# Nanobody edits at the surface of a STAS domain

The binder covers two neighbouring helical stretches and their adjoining loops on a STAS domain-containing protein from Methanocalculus. One stretch is partly polar, with serine and arginine, while the other offers a largely nonpolar patch around a methionine.

Target sequence: MLEIETGMEEDIGIIRPSGRLDAASFTLLDAAFERLIGEGLRIIILDAGELLYTSSSGLRVLLSAQKRLKQTGGELRIAALRPEIDAVFTMTGLTSVFTIRESVSEALSG

Starting nanobody: DVQLQESGGGLVQAGGSLRLSCAASGSIDSLDVVGWWRQAPGKEREFVARILIGVDTFLADSVKGRFTISIDSAENTLALQMNRLKPEDTAVYYCFAFQGGFYWGQGTQVTVSS

The predicted pose of the binder on its target:
Amino acid sequence: MLEIETGMEEDIGIIRPSGRLDAASFTLLDAAFERLIGEGLRIIILDAGELLYTSSSGLRVLLSAQKRLKQTGGELRIAALRPEIDAVFTMTGLTSVFTIRESVSEALSG
Amino acid sequence: DVQLQESGGGLVQAGGSLRLSCAASGSIDSLDVVGWWRQAPGKEREFVARILIGVDTFLADSVKGRFTISIDSAENTLALQMNRLKPEDTAVYYCFAFQGGFYWGQGTQVTVSS
Repeated sequence: MLEIETGMEEDIGIIRPSGRLDAASFTLLDAAFERLIGEGLRIIILDAGELLYTSSSGLRVLLSAQKRLKQTGGELRIAALRPEIDAVFTMTGLTSVFTIRESVSEALSG
Repeated sequence: DVQLQESGGGLVQAGGSLRLSCAASGSIDSLDVVGWWRQAPGKEREFVARILIGVDTFLADSVKGRFTISIDSAENTLALQMNRLKPEDTAVYYCFAFQGGFYWGQGTQVTVSS
């Protein structure tokens, strides 16, 4: 089960997934990214503080969102990864692919 | 629950090639991620390459253009083709898989002599 909250700080979008990002739920996150990008937001923060699990489908959504934002001159920032999710990023070589920050507050600063 | 076993390591001269294989107990195509890490003596583990199943491949900058990662579905093996090997590629190479958790092989030694 995945729940998604969205918000904005000035011109920066914030997406907060809670729960499991997998083959059954990834379209919810994909739709949130599509909506915010379609509204013209160029910088989006994924607040991963309540992201408990991710599969390859979830990682695909993040890679697609980053590519989409980069095409507009923007960027994706990932904040507050839980240790177990950070380990997935580390073990799969994704820590060098994404901009990762310790907190949402830090990610808002750039 | 996924068992992994590497093979194909050995001694090779700089500039040479080796092909590592990783056999899996279950279907590799049903996993989320498969790939390779390596660890040289006295160094921290280093990411080499992975396949995000159904998505893409990614290789570390230190091996791009020299290494290729692939799946042989008929043999149910993950392969790492290593060309133009350098002494700094000397390491124990570990196959890994991710599906709900991480699974590791026992490692295979690759030694590149000058």

Every structure described here, and every gain, loss or lack of change, is an estimate from computation rather than a measurement. Residues are numbered sequentially along each chain, not by an antibody scheme.

Initially, the nanobody's CDR1 and CDR2 loops meet target residues Ser55, Ser56, Leu59 and Arg60. Its CDR3 loop and framework residues Trp37, Phe47 and Trp104 cover the patch from target Ala87 to Gly93. Each variant is made from, and compared with, the best design so far, called the parent.

## The Ser56–Arg60 helix and the Met91 patch

The first variant combines V55I and F58L in CDR2. Binder Val55 rests against target Arg60, and binder Phe58 only grazes target Gly93, Ser96 and Val97. Predicted affinity is essentially unchanged, and the parent is retained. Ile55 reaches target Ser56 as well as Arg60, and Leu58 settles against Gly93, but binder Leu52 loses contact with Ser56. These small shifts may cancel out.

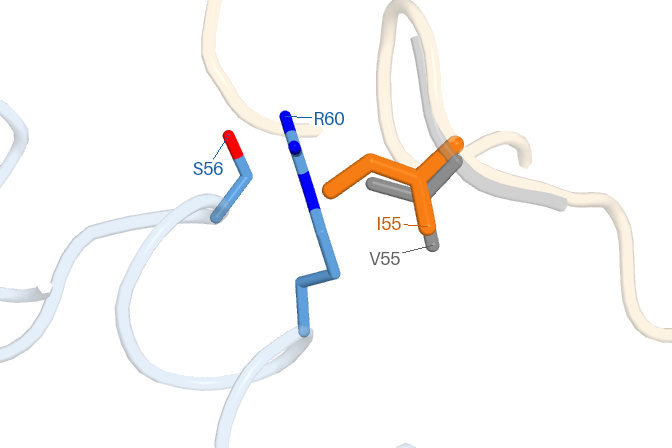
V55I beside target Ser56 and Arg60, with the old side chain in gray, the new one in orange and target residues in blue. In every panel, a dashed line is a polar contact in that particular model; a bond that most other predictions lack is treated as absent in the text.

D32S and D56R come next. Binder Asp32 lies against target Ser55 and Ser56, hydrogen-bonding to the latter, while binder Asp56 brushes target Leu63. The variant scores far below the parent and has no reliable modelled pose. Serine may be too short to replace the aspartate's bond, and arginine adds positive charge to a loop facing target Arg60, but the two effects cannot be separated.

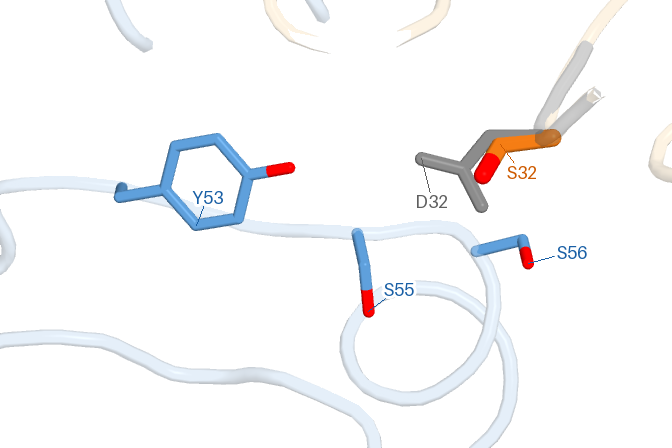
D32S near target Tyr53, Ser55 and Ser56, with the variant superposed on the parent's pose.

F96W enlarges a CDR3 residue, Phe96, that makes only glancing contact with target Met91 and Thr92. Predicted affinity falls. The tryptophan does pack against both residues, so the contacts do not explain the loss. The larger ring may crowd an already occupied part of the interface.

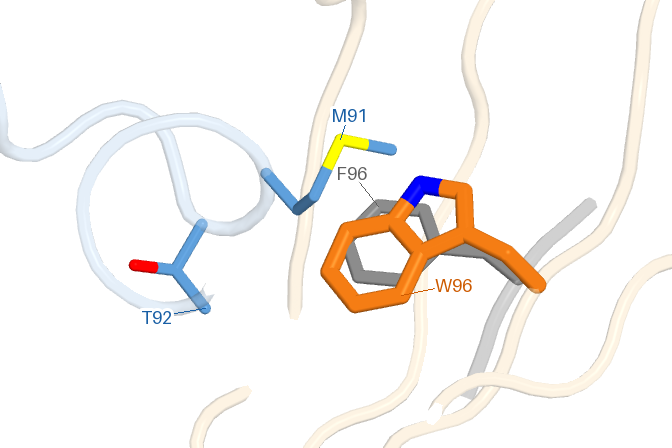
F96W next to target Met91 and Thr92.

Another variant pairs F96W with D56Y, replacing binder residues that lightly touch the target's Met91–Thr92 pair and Leu63, respectively. Predicted affinity is much lower, and the complex cannot be modelled with confidence. Since F96W alone costs less, the tyrosine probably adds a penalty, at least in this combination.

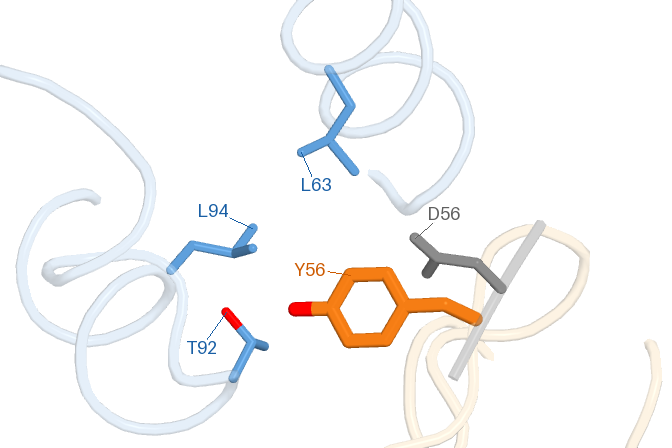
D56Y with target Leu63, Thr92 and Leu94.

D32E lengthens the binder side chain that bonds to target Ser56, and L52P replaces the leucine lying on target Ser56 and Leu59. Together they score far below the parent, with no dependable binding geometry. Glutamate keeps the charge but may misplace it, while proline could both distort CDR2 and remove nonpolar packing.

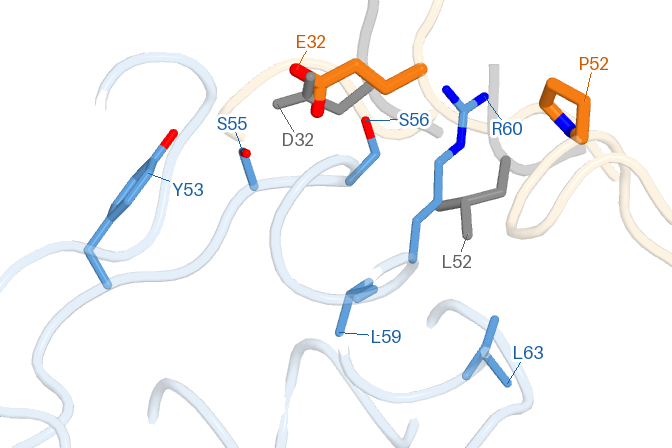
D32E and L52P among target Tyr53, Ser55, Ser56, Leu59, Arg60 and Leu63.

## CDR3 and the loops across from it

V55I returns alongside F102L. Binder Val55 contacts target Arg60, and binder Phe102 spreads over target Ala87, Val88 and Met91. Predicted affinity is lower. Ile55 stays on Arg60, but Leu102 retains only Met91. Because V55I was part of a neutral variant earlier, losing the broad aromatic cover is the likelier cause.

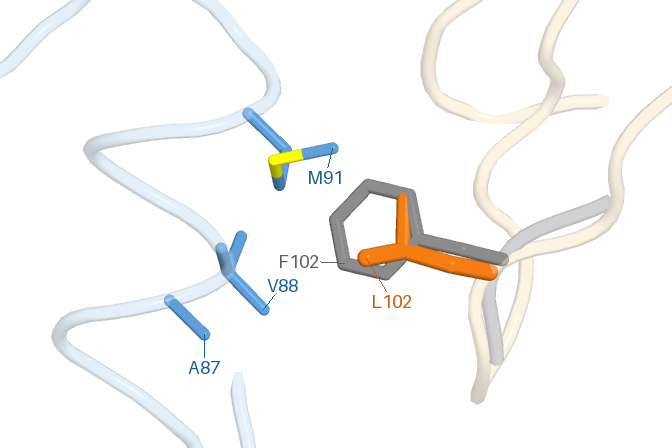
F102L beside target Ala87, Val88 and Met91.

R50Q and L52A shorten two CDR2 side chains. Binder Arg50 packs against target Thr92 and hydrogen-bonds to its backbone, while binder Leu52 covers target Ser56 and Leu59. Predicted affinity falls sharply, and the nanobody's placement becomes uncertain. Glutamine may not reach the backbone, and alanine would leave much of the leucine's space empty.

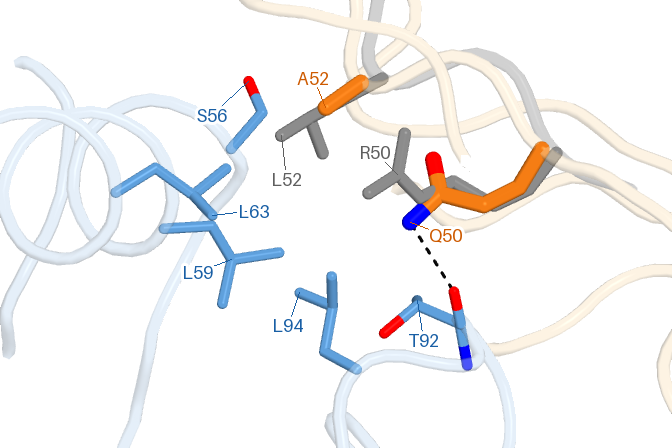
R50Q and L52A with target Ser56, Leu59, Leu63, Thr92 and Leu94.

D32S is then joined by F98R, altering the binder's hydrogen bond to target Ser56 and the ring that sits on target Val88. This variant scores well below the parent and yields no trustworthy pose. Besides any cost at position 32, a charged side chain is probably a poor partner for valine.

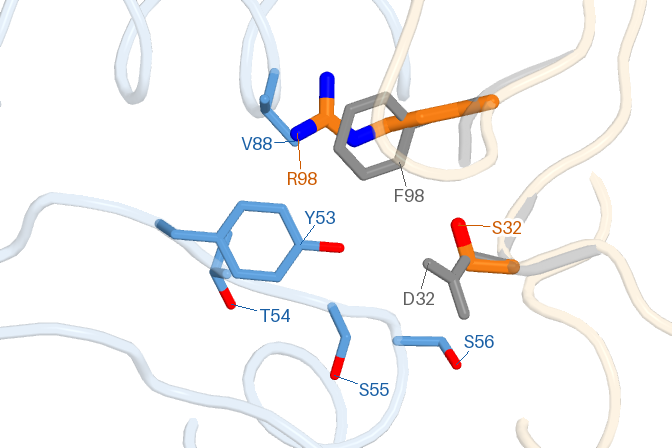
F98R and D32S near target Tyr53, Thr54, Ser55, Ser56 and Val88, with the variant superposed on the parent's pose.

F58L is combined with G100E. Binder Phe58 skims target Gly93, Ser96 and Val97, and binder Gly100 just reaches target Tyr53. Predicted affinity rises, and both edits are carried forward. Leu58 packs on Gly93, while Glu100 lies against Tyr53 and forms a salt bridge with target Arg20. Binder Asp32 also gains a hydrogen bond to Tyr53. The new charge pair is a plausible source of the gain, given that F58L appeared in a neutral variant, although neither edit is tested alone.

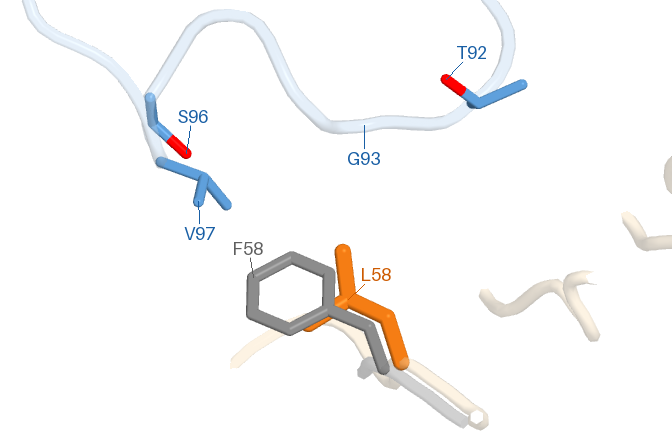
F58L next to target Thr92, Gly93, Ser96 and Val97.

On this new parent, I53N and L58S make CDR2 more polar. Binder Ile53 has slight contact with target Ser56, and binder Leu58 rests on target Gly93. Predicted affinity is far lower. Asn53 hydrogen-bonds to target Arg60 and binder Trp37 gains target Thr90, but Ser58 scarcely meets Gly93. Binder Asp32 also loses its contacts with target Tyr53, Ser55 and the Ser56 backbone. The new bond seems to come at the expense of the established fit.

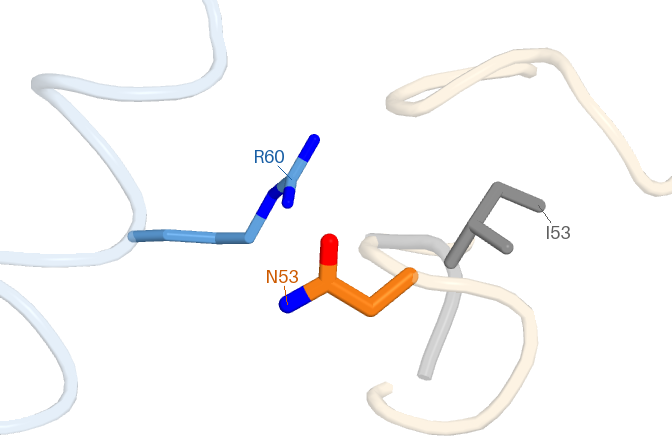
I53N beside target Arg60, with the parent binder superposed on the variant's pose.

E100A and F102M both alter CDR3, where Glu100 engages target Arg20 and Tyr53 and Phe102 covers target Ala87, Val88 and Met91. The variant scores below the parent. Ala100 cannot form the salt bridge and hardly touches Tyr53, while Met102 keeps Val88 and Met91 but gives up Ala87. Either loss could account for the decline.

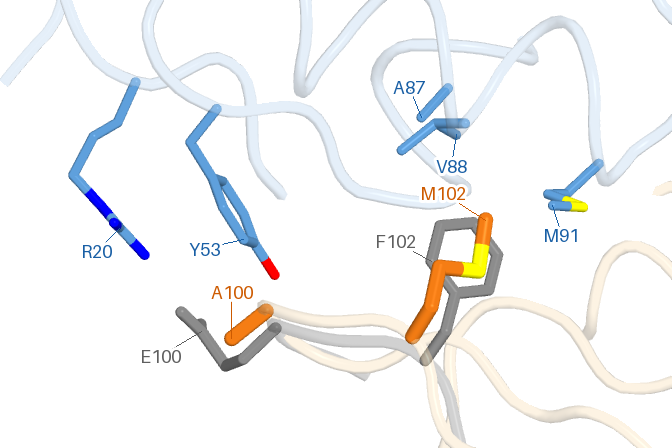
F102M and E100A with target Arg20, Tyr53, Ala87, Val88 and Met91.

D32A accompanies F98R in the next variant. Binder Asp32 now hydrogen-bonds to target Tyr53 and Ser56, and binder Phe98 still lies on target Val88. Predicted affinity falls steeply, with no well-defined complex. Alanine's side chain cannot make those bonds, and arginine again puts charge against a nonpolar surface, so both may contribute.

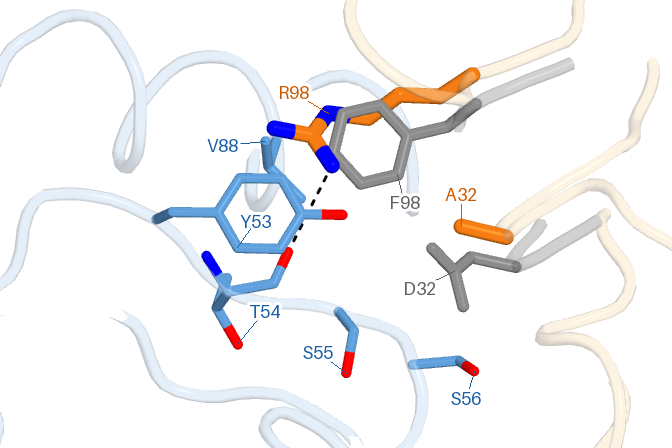
F98R and D32A near target Tyr53, Thr54, Ser55, Ser56 and Val88.

F98Y and Q99K change adjacent CDR3 residues. Phe98 contacts target Val88, whereas Gln99 has no persistent partner on the target. Predicted affinity is higher, and this variant becomes the parent. Tyr98 preserves the packing and adds a hydrogen bond to the backbone of target Thr54, while Lys99 also lacks a steady partner. The added hydroxyl offers the simplest explanation, though an indirect effect of the lysine cannot be excluded.

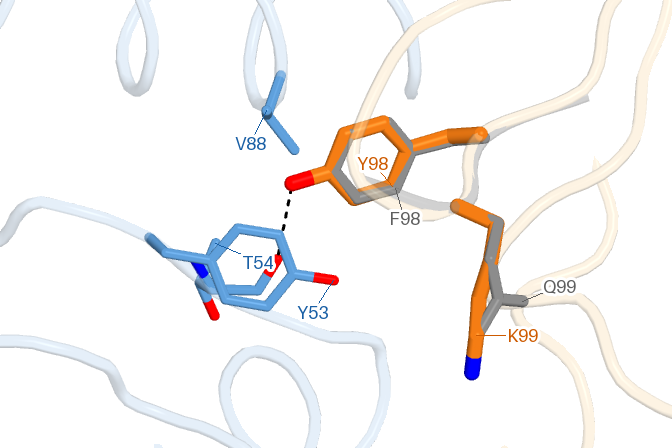
F98Y and Q99K with target Tyr53, Thr54 and Val88.

## The Thr92 backbone and the Leu59 face

R50E reverses the charge of binder Arg50, which lies on target Thr92 and bonds to its backbone. The variant scores far below the parent. Glu50 still touches Thr92, but the hydrogen bond is gone. Binder Phe47 also loses Thr92, and binder Leu58 shifts from target Gly93 to Leu94. Arginine probably serves as a donor to a backbone carbonyl, a role that glutamate cannot fill.

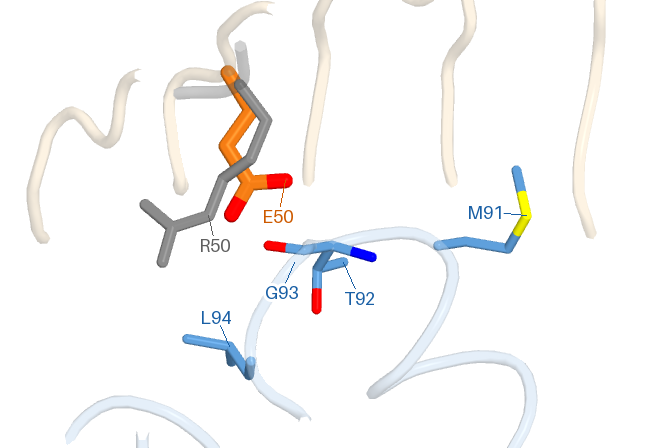
R50E beside target Met91, Thr92, Gly93 and Leu94.

D32S and Y98R replace binder Asp32, which bonds to target Tyr53 and Ser56, and binder Tyr98, which engages target Thr54 and Val88. Predicted affinity is much lower, and no convincing pose emerges. As in the similar pairings above, both polar anchoring and aromatic packing are likely to suffer.

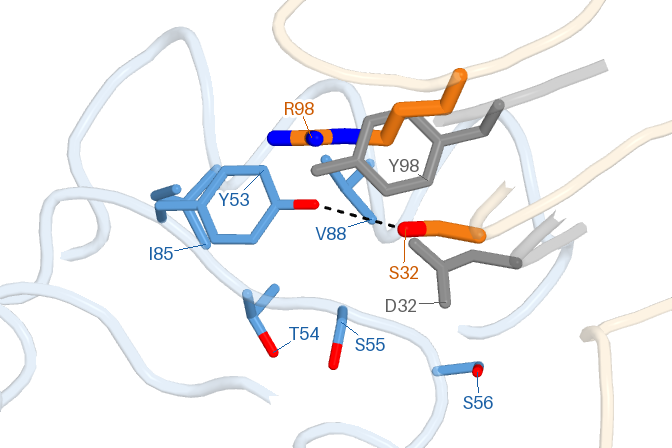
D32S and Y98R among target Tyr53, Thr54, Ser55, Ser56, Ile85 and Val88.

L52P is paired with D56G. In this parent, binder Leu52 contacts target Leu59, and binder Asp56 sits at the fringe of target Leu63. Predicted affinity falls a long way, leaving the binding mode unresolved. Proline restricts the backbone and glycine loosens it, so together they may reshape CDR2.

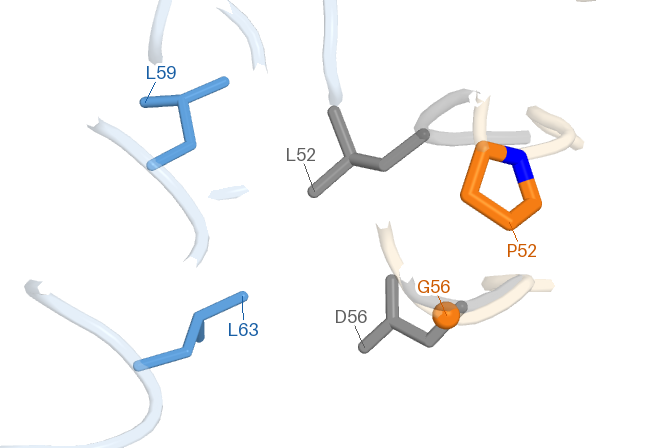
L52P and D56G next to target Leu59 and Leu63.

V55Q and Y98L act on different loops. Binder Val55 here touches target Ser56 and Arg60, while binder Tyr98 bonds to the target's Thr54 backbone and packs on Val88. The result scores far below the parent. Gln55 gains a hydrogen bond to Arg60 but leaves Ser56, and Leu98 keeps Val88 without bonding to Thr54. Any benefit from the Arg60 bond appears to be outweighed, perhaps by loss of the ring and its hydroxyl.

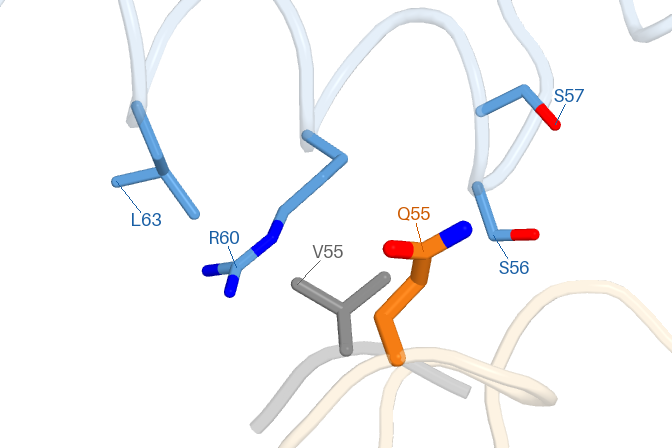
V55Q with target Ser56, Ser57, Arg60 and Leu63.

V33P and L52Y replace binder Val33, on target Thr92, and binder Leu52, on target Leu59. Predicted affinity is far lower. Pro33 stays on Thr92, and Tyr52 bonds to the target's Ser56 backbone while contacting Leu59, Arg60, Leu63 and Leu94. Binder Asp32 gains a salt bridge with Arg60 but loses target Tyr53, Ser55 and the Ser56 backbone. The bulky ring or the proline may force a shifted pose, in which added contacts do not make up for those displaced.

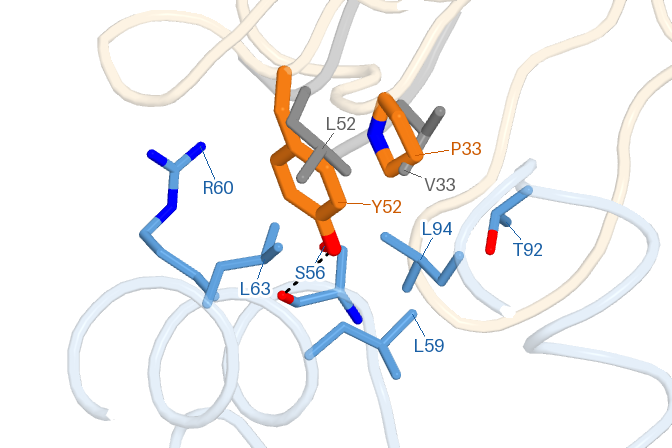
L52Y and V33P near target Ser56, Leu59, Arg60, Leu63, Thr92 and Leu94, with the parent binder superposed on the variant's pose.

L52I exchanges the binder leucine resting on target Leu59 for its isomer. Predicted affinity rises, and the edit is kept. Ile52 holds Leu59 and also packs against target Ser56, restoring a contact seen in the starting design. Branching closer to the backbone probably fits this helix face better without adding bulk.

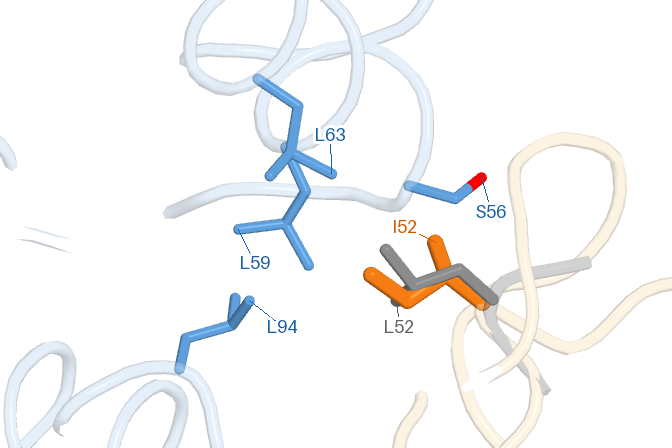
L52I beside target Ser56, Leu59, Leu63 and Leu94.

## The interface as a whole

The best design carries L52I, F58L, F98Y, Q99K and G100E. Its predicted affinity is far higher than that of the starting nanobody, and its interface is modelled with confidence.

Final nanobody: DVQLQESGGGLVQAGGSLRLSCAASGSIDSLDVVGWWRQAPGKEREFVARIIIGVDTLLADSVKGRFTISIDSAENTLALQMNRLKPEDTAVYYCFAYKEGFYWGQGTQVTVSS

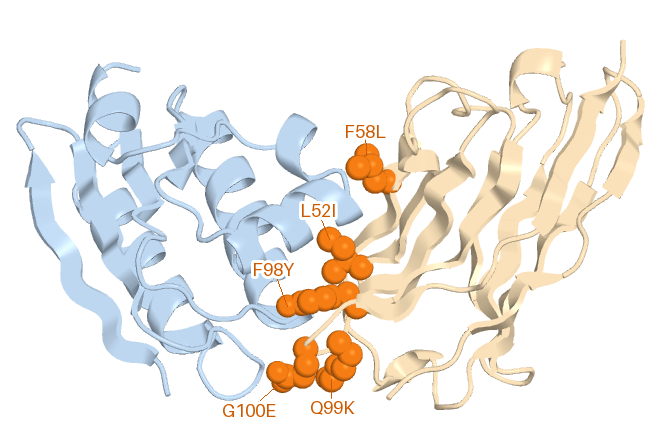
The final complex, with the target in pale blue, the binder in pale orange and side chains that differ from the start as orange spheres.

The predictions favor aromatic cover over the target's Ala87–Met91 patch, supplied by binder Phe102 and Tyr98 together with the unedited Trp37 and Trp104. Around it, they favor precisely placed polar groups on the binder: Arg50 for the target's Thr92 backbone, the Tyr98 hydroxyl for its Thr54 backbone, Glu100 for its Arg20, and Asp32 for its Tyr53 and Ser56. Compact nonpolar side chains suit CDR2, with Ile52 on target Ser56 and Leu59, Val55 on Arg60 and Leu58 on Gly93. The evidence is most direct for binder positions 50, 52 and 96, since the other preferences rest on paired edits.

The predictions disfavor an acid at binder position 50 and tryptophan at 96. In the combinations tried, they also disfavor replacing Asp32 or Asp56, losing the ring at 98 or 102, and introducing proline at 33 or 52. New bonds to target Arg60 are not worth pursuing if they displace the contacts that hold the rest of the nanobody in position.